User: The target is bacterial Ribonuclease N: MPAVRAADLPPEARRTLDLIARGGPFPYAKDGTVFGNFERILPREPRGYYREYTVKTPGERDRGARRIVTGREGELYWTDDHYASFREVITDGD

The starting nanobody is: EVQLLESGGGEVQPGGSLRLSCAASGFTFLPIWEHWYRQAPGKQREWVSTINIIGNTTYASSVKGRFTISRDNAKNTLYLQMSSLRAEDTAVYYCAKLVYNPSTLRLKLYWGQGTLVTVKP

This is the structural model for those sequences.
Amino acid sequence: MPAVRAADLPPEARRTLDLIARGGPFPYAKDGTVFGNFERILPREPRGYYREYTVKTPGERDRGARRIVTGREGELYWTDDHYASFREVITDGD
Amino acid sequence: EVQLLESGGGEVQPGGSLRLSCAASGFTFLPIWEHWYRQAPGKQREWVSTINIIGNTTYASSVKGRFTISRDNAKNTLYLQMSSLRAEDTAVYYCAKLVYNPSTLRLKLYWGQGTLVTVKP
């Protein structure tokens, strides 16, 4: 799976990461809901393992195509094409 | 130094109850997700329950209605109240805490050493 550094994400994505860490409040009703991974692009896991969050696209009134998907053990995935492809979000060492 | 120490394990009859504790020390940042996992002999580690930073709880279907996750932030302690225990619940139970560092955007999952729960057949 291709990777992207968290520091190279758009500012809107970094803001979404901070909201996830705080538990909200989230601007969209679907934020924090289960992501089903029906196309199996992400590794297979039990239902409820993945959750989706909207990343605001500047100038868009709707949710747009940008998302962060979280895995239960702290995995982060970035998509800017409405789940058609993902990059794993990575960070450098401590 | 970050440390997680589980306790409260032991032997119990079917239908019995136990309360597990996970004492935490050495954290610079508060955990965003706190979990219980378990691992039975010869099996893969299995997620049991999660409580998030605002207190919302979730459970694996196999334990829902029988186990309750909670925490005491003043004591830095995570709990798992287990009731209606079955032989299938025999496992080493682990606490795990996911910590987010907002300065580095780093997530890290910390694990305890485990506490054994044995439900007699």

Advisor: Every binding verdict here, like every structure, comes from a computed prediction of the interface and not from a measurement.

User: Numbering sequentially along each chain, how do the nanobody changes I to L at position 32, W to F at position 33 and R to Q at position 106 together affect binding?

Advisor: They erode predicted binding severely. In the starting nanobody's CDR1, I32 rests on target A21 and W33 on target T70 and R72, while R106 in CDR3 hydrogen-bonds to the backbone of target D92. The variant has no reliable placement on the target, and no single change can be blamed.

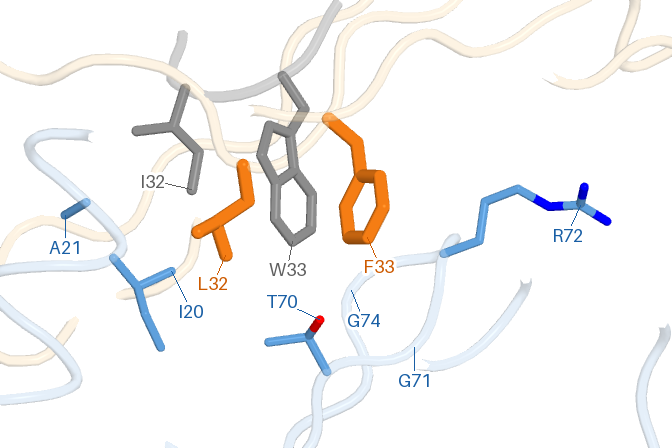
W to F at position 33 and I to L at position 32, with old side chains gray, new ones orange and target residues, including A21, T70 and R72, blue. In every panel, a dashed line is a polar contact in that particular model; the text counts only contacts that most of the models share.

User: Should I worry about L to P at position 30?

Advisor: No, it is expected to enhance binding greatly, and this variant becomes the parent sequence. Neither residue makes steady contact with the target, so contacts don't explain the gain. Proline restricts the backbone and may hold CDR1 in a useful shape.

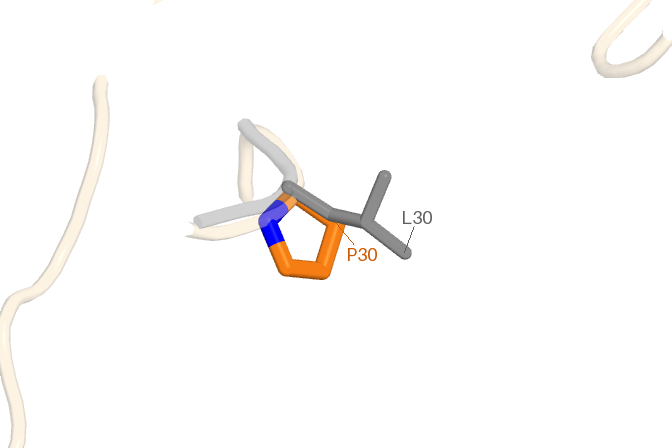
L to P at position 30, with no target residue close enough to draw.

User: Does combining L to T at position 98, T to D at position 104 and R to E at position 106 improve or worsen binding?

Advisor: It worsens predicted binding sharply. In the parent's CDR3, L98 lies against target G74, T104 grazes target T91, and R106 forms a salt bridge with target D94. The variant finds no convincing pose. Two new carboxylates may repel the target's acidic tail, though neither change is tested alone.

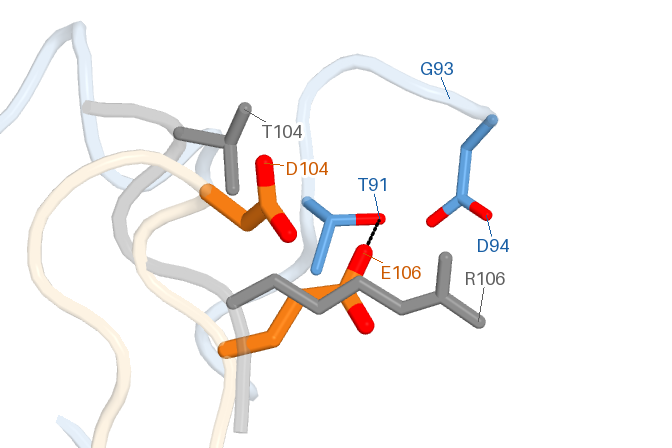
R to E at position 106 and T to D at position 104, beside target T91, G93 and D94.

User: After Y to D at position 100, does binding go down?

Advisor: Yes, it is predicted to fall a long way. Y100 in CDR3 lies against L17 and A21 of a target helix and hydrogen-bonds to its D18. With aspartate, the nanobody cannot be placed confidently. The short acid probably gives up that packing while facing the like charge of target D18.

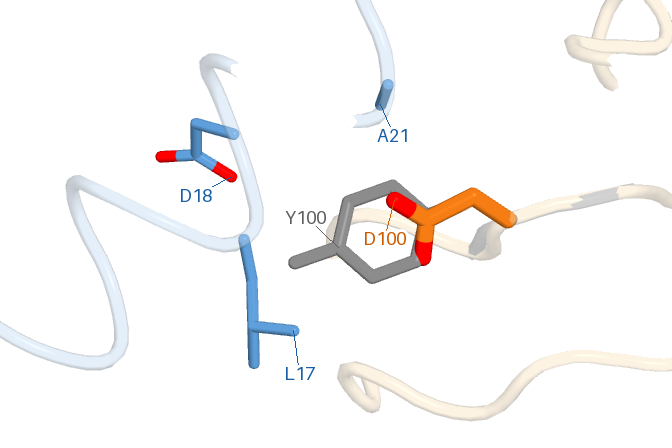
Y to D at position 100, laid onto the parent's pose beside target L17, D18 and A21.

User: Is W to F at position 33, on its own, bad news for binding?

Advisor: Yes, modelled binding suffers. Binder W33 contacts target T70 and R72, whereas F33 meets T70 and G74 in a shifted pose. Binder H35 and Y37 lose their hydrogen bonds to the target's R72 backbone and E73, respectively. The larger ring seems to support this parent's alignment on that loop.

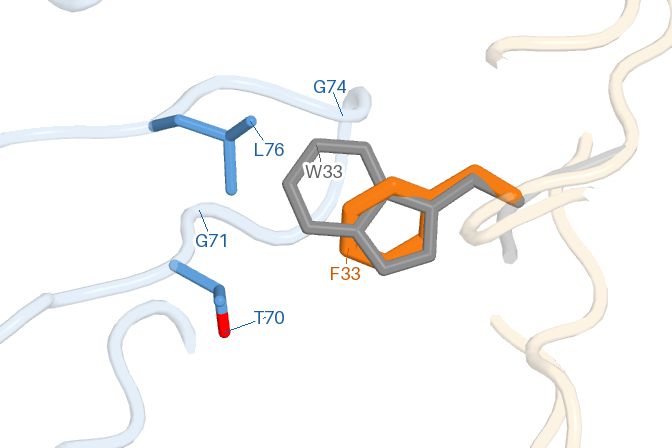
W to F at position 33, overlaid in the new pose near target T70, G74 and L76.

User: Briefly, what does T to Y at position 58 do to binding?

Advisor: It weakens predicted binding greatly. T58 in CDR2 only brushes target R51, while tyrosine leans on target R72. The pose shifts, however: binder Y100 loses its hydrogen bond to target D18, and binder L109 leaves target E73. Those losses may outweigh the new contact.

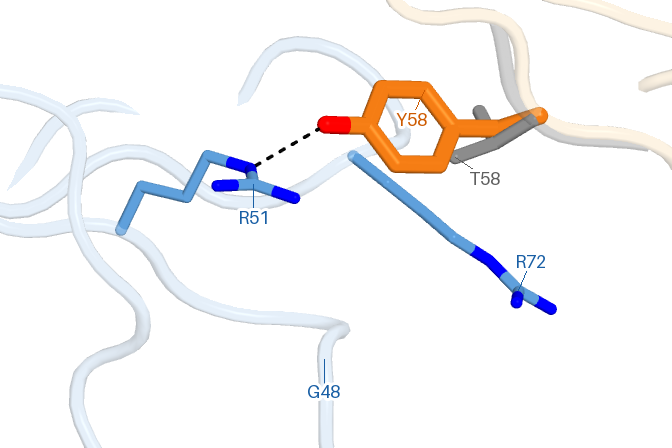
T to Y at position 58, overlaid in the new pose near target G48, R51 and R72.

User: Is there cause for concern in N to D at position 52, I to A at position 53 and K to I at position 108 together?

Advisor: No, binding is predicted to improve, and all three enter the parent sequence. In CDR2, A53 touches target R22 just as I53 does, and binder positions 52 and 108 have no steady contact before or after. The contacts offer no clear explanation, and the credit belongs to the set.

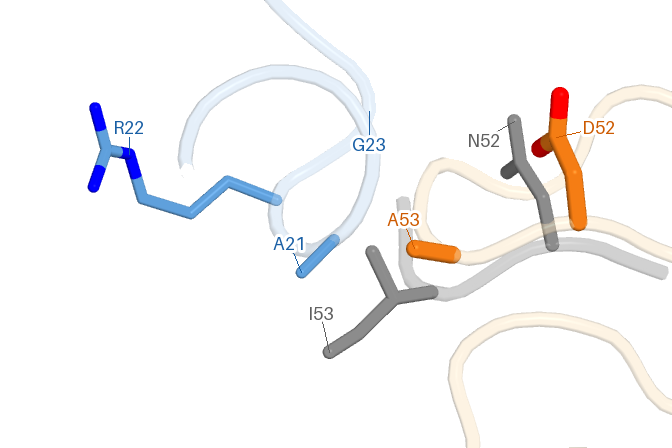
I to A at position 53 and N to D at position 52, near target A21, R22 and G23.

User: On this parent, does W to F at position 33 help or hurt?

Advisor: It hurts predicted binding badly. The ring trades target T70 and R72 for R51. Binder D52 gains a salt bridge with that arginine, but binder Y100 loses its hydrogen bond to target D18. Tryptophan's bulk appears to matter in this arrangement too.

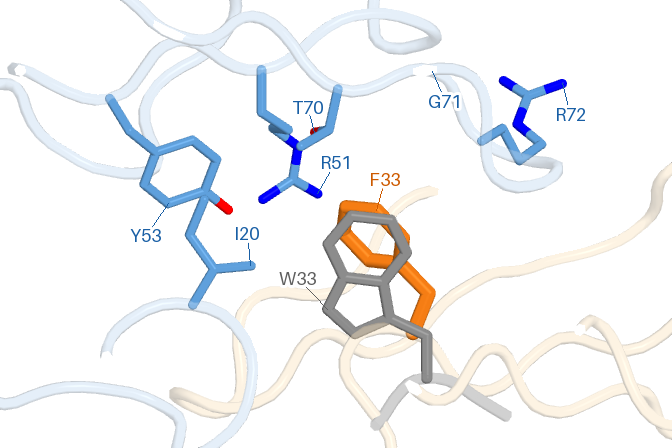
W to F at position 33, among target R51, Y53, T70 and R72.

User: Does binding drop with L to V at position 105?

Advisor: Yes, it is computed to drop. L105 in CDR3 reaches the target's helical residues A6, R14 and L17, while the shorter valine meets A7 and R14. The pose shifts, and binder W33 and H35 lose target R72. A longer side chain probably suits this patch better.

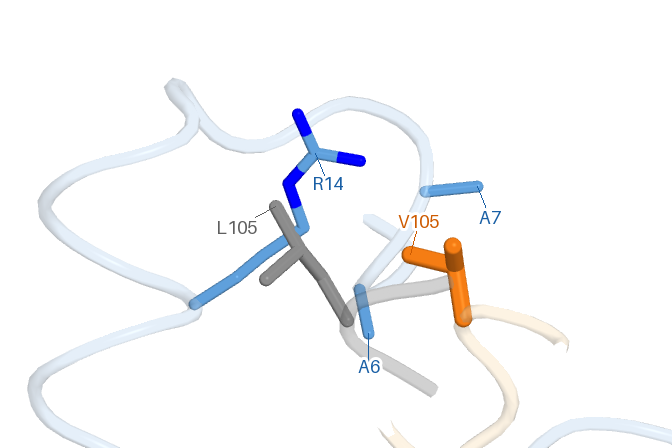
L to V at position 105, overlaid in the new pose near target A6, A7 and R14.

User: Does Y to A at position 100 spell trouble?

Advisor: Yes, predicted binding suffers heavily. Alanine keeps the contact with target A21 but loses the packing on L17 and the hydrogen bond to D18. Since a neutral replacement also fares poorly, the aspartate result probably reflects the missing tyrosine and not just charge.

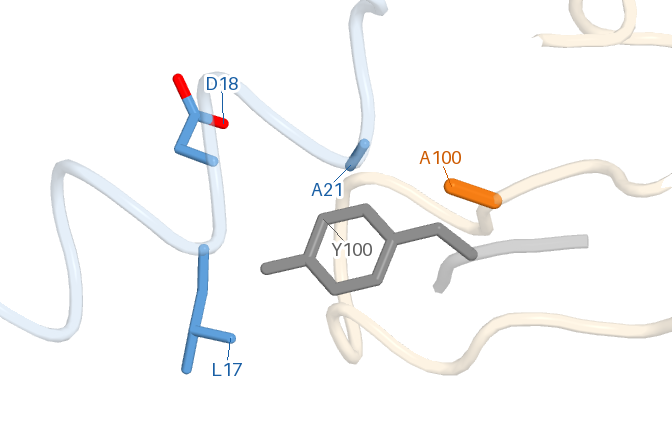
Y to A at position 100, beside target L17, D18 and A21.

User: How does L to N at position 107 alter binding?

Advisor: It erodes modelled binding severely. L107 in CDR3 sits against target G74 and L76, and the variant has no dependable pose. Asparagine is similar in size but polar, which likely suits this nonpolar patch poorly.

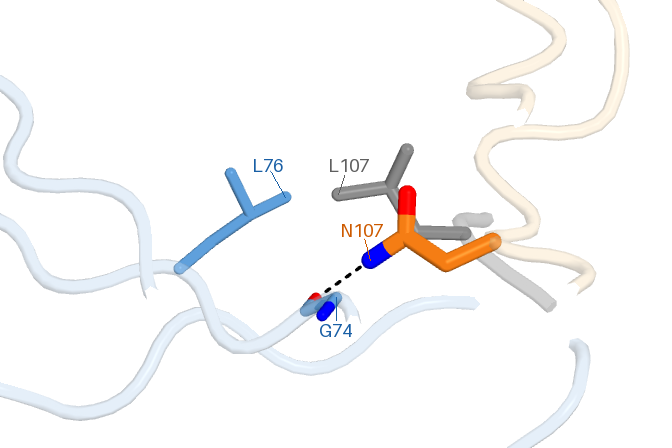
L to N at position 107, beside target G74 and L76.

User: Should I be wary of combining W to S at position 33, L to I at position 105 and L to Y at position 107?

Advisor: Yes, binding is predicted to be far worse, and the nanobody docks differently. Binder residue 33 moves from target T70 and R72 to F26 and P27. Residue 105 leaves target A6, R14 and L17 for P11 and E12, and residue 107 leaves target G74 and L76 for R15, L19 and P27. Reshaping these side chains together seems to spoil the original fit.

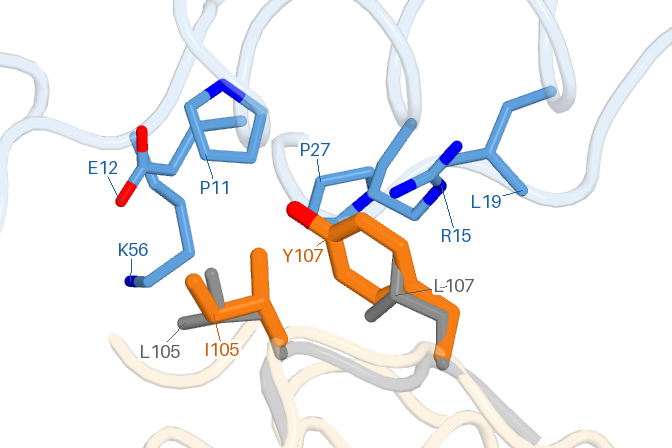
L to I at position 105 and L to Y at position 107, overlaid in the new pose near target P11, E12, R15, L19 and P27.

User: Is binding better or worse with W to Y at position 33, P to E at position 102 and L to V at position 107?

Advisor: Much worse, by prediction, with no trustworthy pose. The parent's W33 and L107 cover the target around T70 and L76, and its P102 skims target D18. Smaller side chains may leave gaps, and glutamate may repel that aspartate, but these effects cannot be separated.

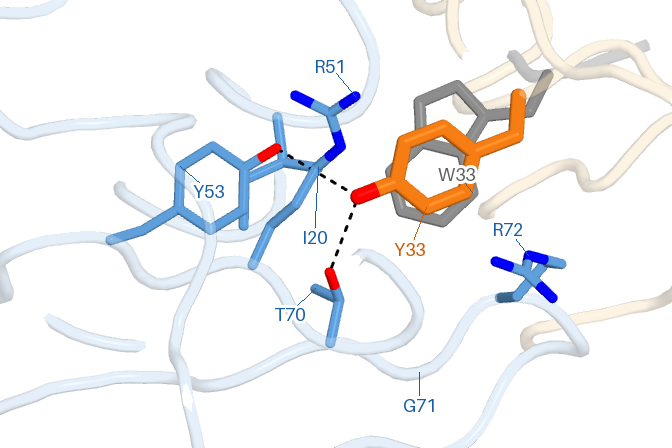
W to Y at position 33, near target R51, Y53, T70 and R72.

User: Does L to F at position 109 lower binding?

Advisor: Yes, predicted binding falls steeply. L109 in CDR3 rests against target E73, and with phenylalanine no clear binding mode emerges. The rigid, larger ring may not fit beside that loop.

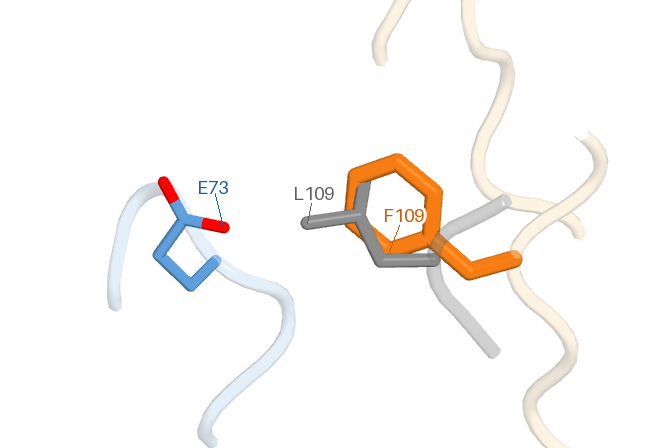
L to F at position 109, beside target E73.

User: Are A to S at position 53, R to Q at position 106 and L to M at position 109 bad news together?

Advisor: Yes, expected binding is far weaker. Binder residue 53 swaps contact with target R22 for a hydrogen bond to the I20 backbone. Residue 106 now only grazes target T91 and G93, as residue 109 does E73. The pose shifts, and binder H35 loses its hydrogen bond to target R72, suggesting a broadly looser fit.

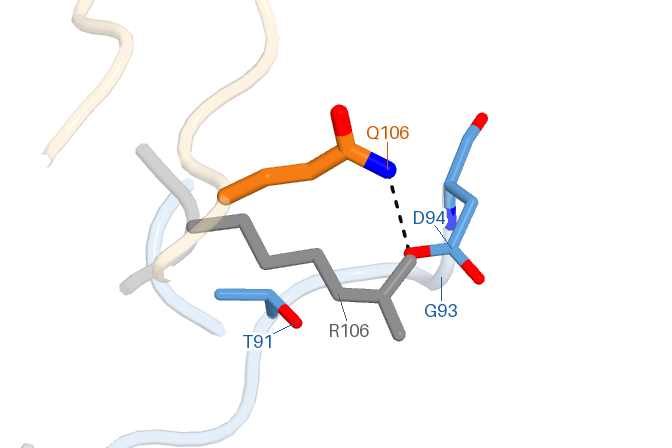
R to Q at position 106, near target T91, G93 and D94.

User: What happens to binding with I to L at position 32, T to Y at position 58 and L to M at position 105?

Advisor: Predicted binding rises, and this variant becomes the parent sequence. Binder L32 keeps target A21 and adds L17 and I20. Binder Y58 hydrogen-bonds to target R51, which threonine scarcely reaches, and leans on R72. Binder residue 105 keeps target R14 but exchanges A6 and L17 for A7.

The pose shifts, taking binder W33 from target R72 to G74. Since Y58 alone fares badly on an earlier parent, its effect seems to depend on the surrounding sequence.

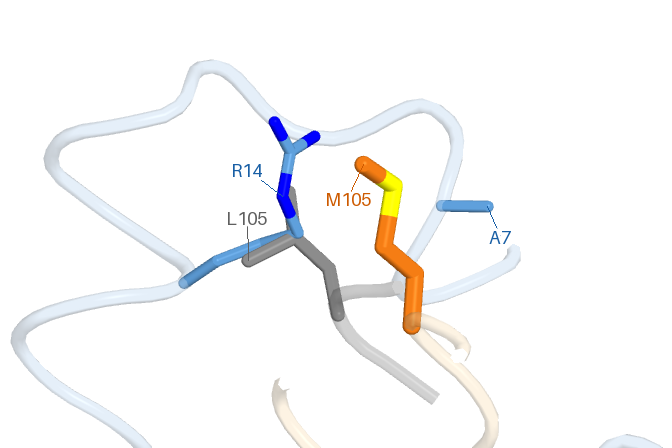
L to M at position 105, overlaid in the new pose beside target A7 and R14.

User: Should W to F at position 33 worry me on this parent?

Advisor: No, here it is predicted to enhance binding, and it joins the parent sequence. Both rings contact target T70 and G74. Binder P30, H35 and I54 gain contacts with target R22, E73 and F26, respectively, though binder Y37 loses a hydrogen bond to the E73 backbone. In the earlier parents, phenylalanine gives up tryptophan's contact with target R72. That contact is already absent here, which may explain the reversal.

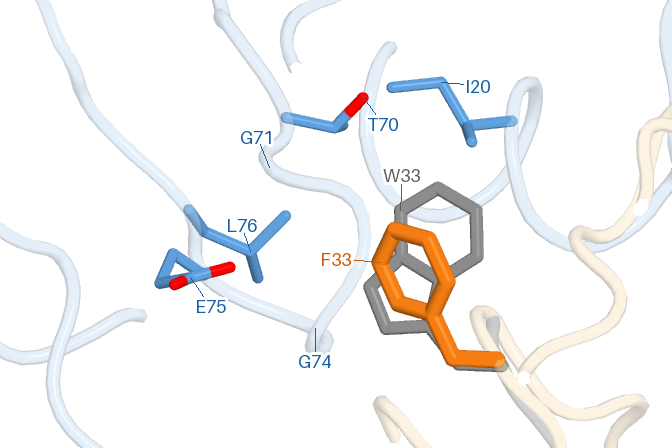
W to F at position 33, near target I20, T70, G74 and L76.

User: Does L to M at position 98 improve or worsen binding?

Advisor: Neither; the prediction is about level, so the parent keeps leucine. Binder L98 rests on target L76, while methionine only brushes G74, L76 and T91. Binder F33 picks up target L76, perhaps compensating.

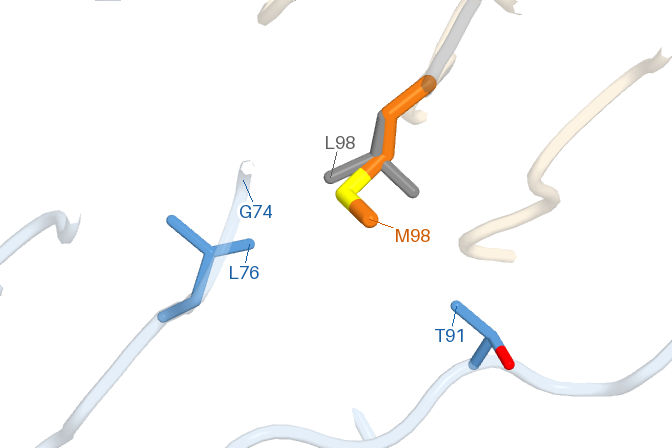
L to M at position 98, near target G74, L76 and T91.

User: After R to H at position 106, does binding go down?

Advisor: No, it is expected to stay about the same, and the parent keeps arginine. Both side chains lie against target D92, so arginine's length and full positive charge seem dispensable in this pose.

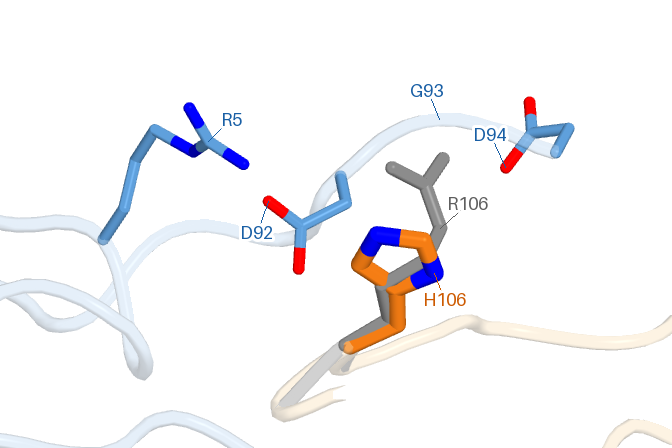
R to H at position 106, near target R5, D92, G93 and D94.

User: Which design ranks best overall?

Advisor: The one with P30, L32, F33, D52, A53, Y58, M105 and I108, which is predicted to bind far better than the start and has a confidently modelled interface: EVQLLESGGGEVQPGGSLRLSCAASGFTFPPLFEHWYRQAPGKQREWVSTIDAIGNTYYASSVKGRFTISRDNAKNTLYLQMSSLRAEDTAVYYCAKLVYNPSTMRLILYWGQGTLVTVKP

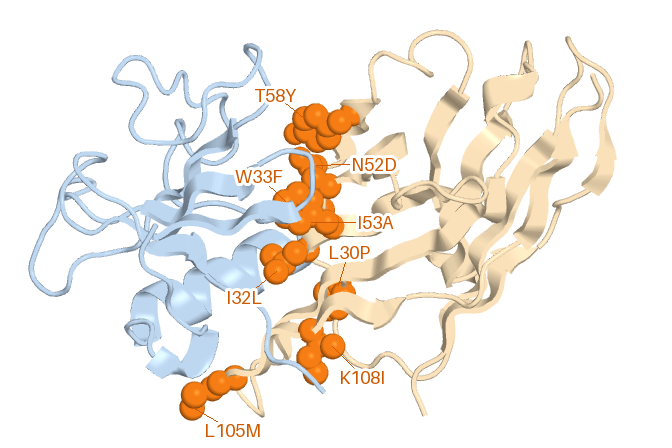
The final complex, with the target pale blue, the binder pale orange and side chains that differ from the start as orange spheres.

User: What does this target want from a binder?

Advisor: The predictions favor nonpolar and aromatic side chains across its helices and neighboring strands. In CDR3, that means tyrosine at 100 against target A6, R14 and L17, a long nonpolar residue at 105 beside target R14, and leucine at 107 on target L76 and T91, with its backbone hydrogen-bonded to target D92. Position 98 accepts leucine or methionine, and 106 arginine or histidine.

In CDR1, they favor proline at 30, an aliphatic residue at 32 by target I20 and A21, and an aromatic ring at 33 on target T70. Tryptophan is preferred there while it also reaches target R72, and phenylalanine in the final arrangement, where Y58 of CDR2 engages target R51 and R72.

They disfavor alanine or aspartate at 100, valine at 105, asparagine at 107 and phenylalanine at 109. Acidic residues facing the target's acidic tail also look unfavorable, though that evidence comes from combined changes. Choices at 33 and 58 need reassessing whenever the modelled pose moves.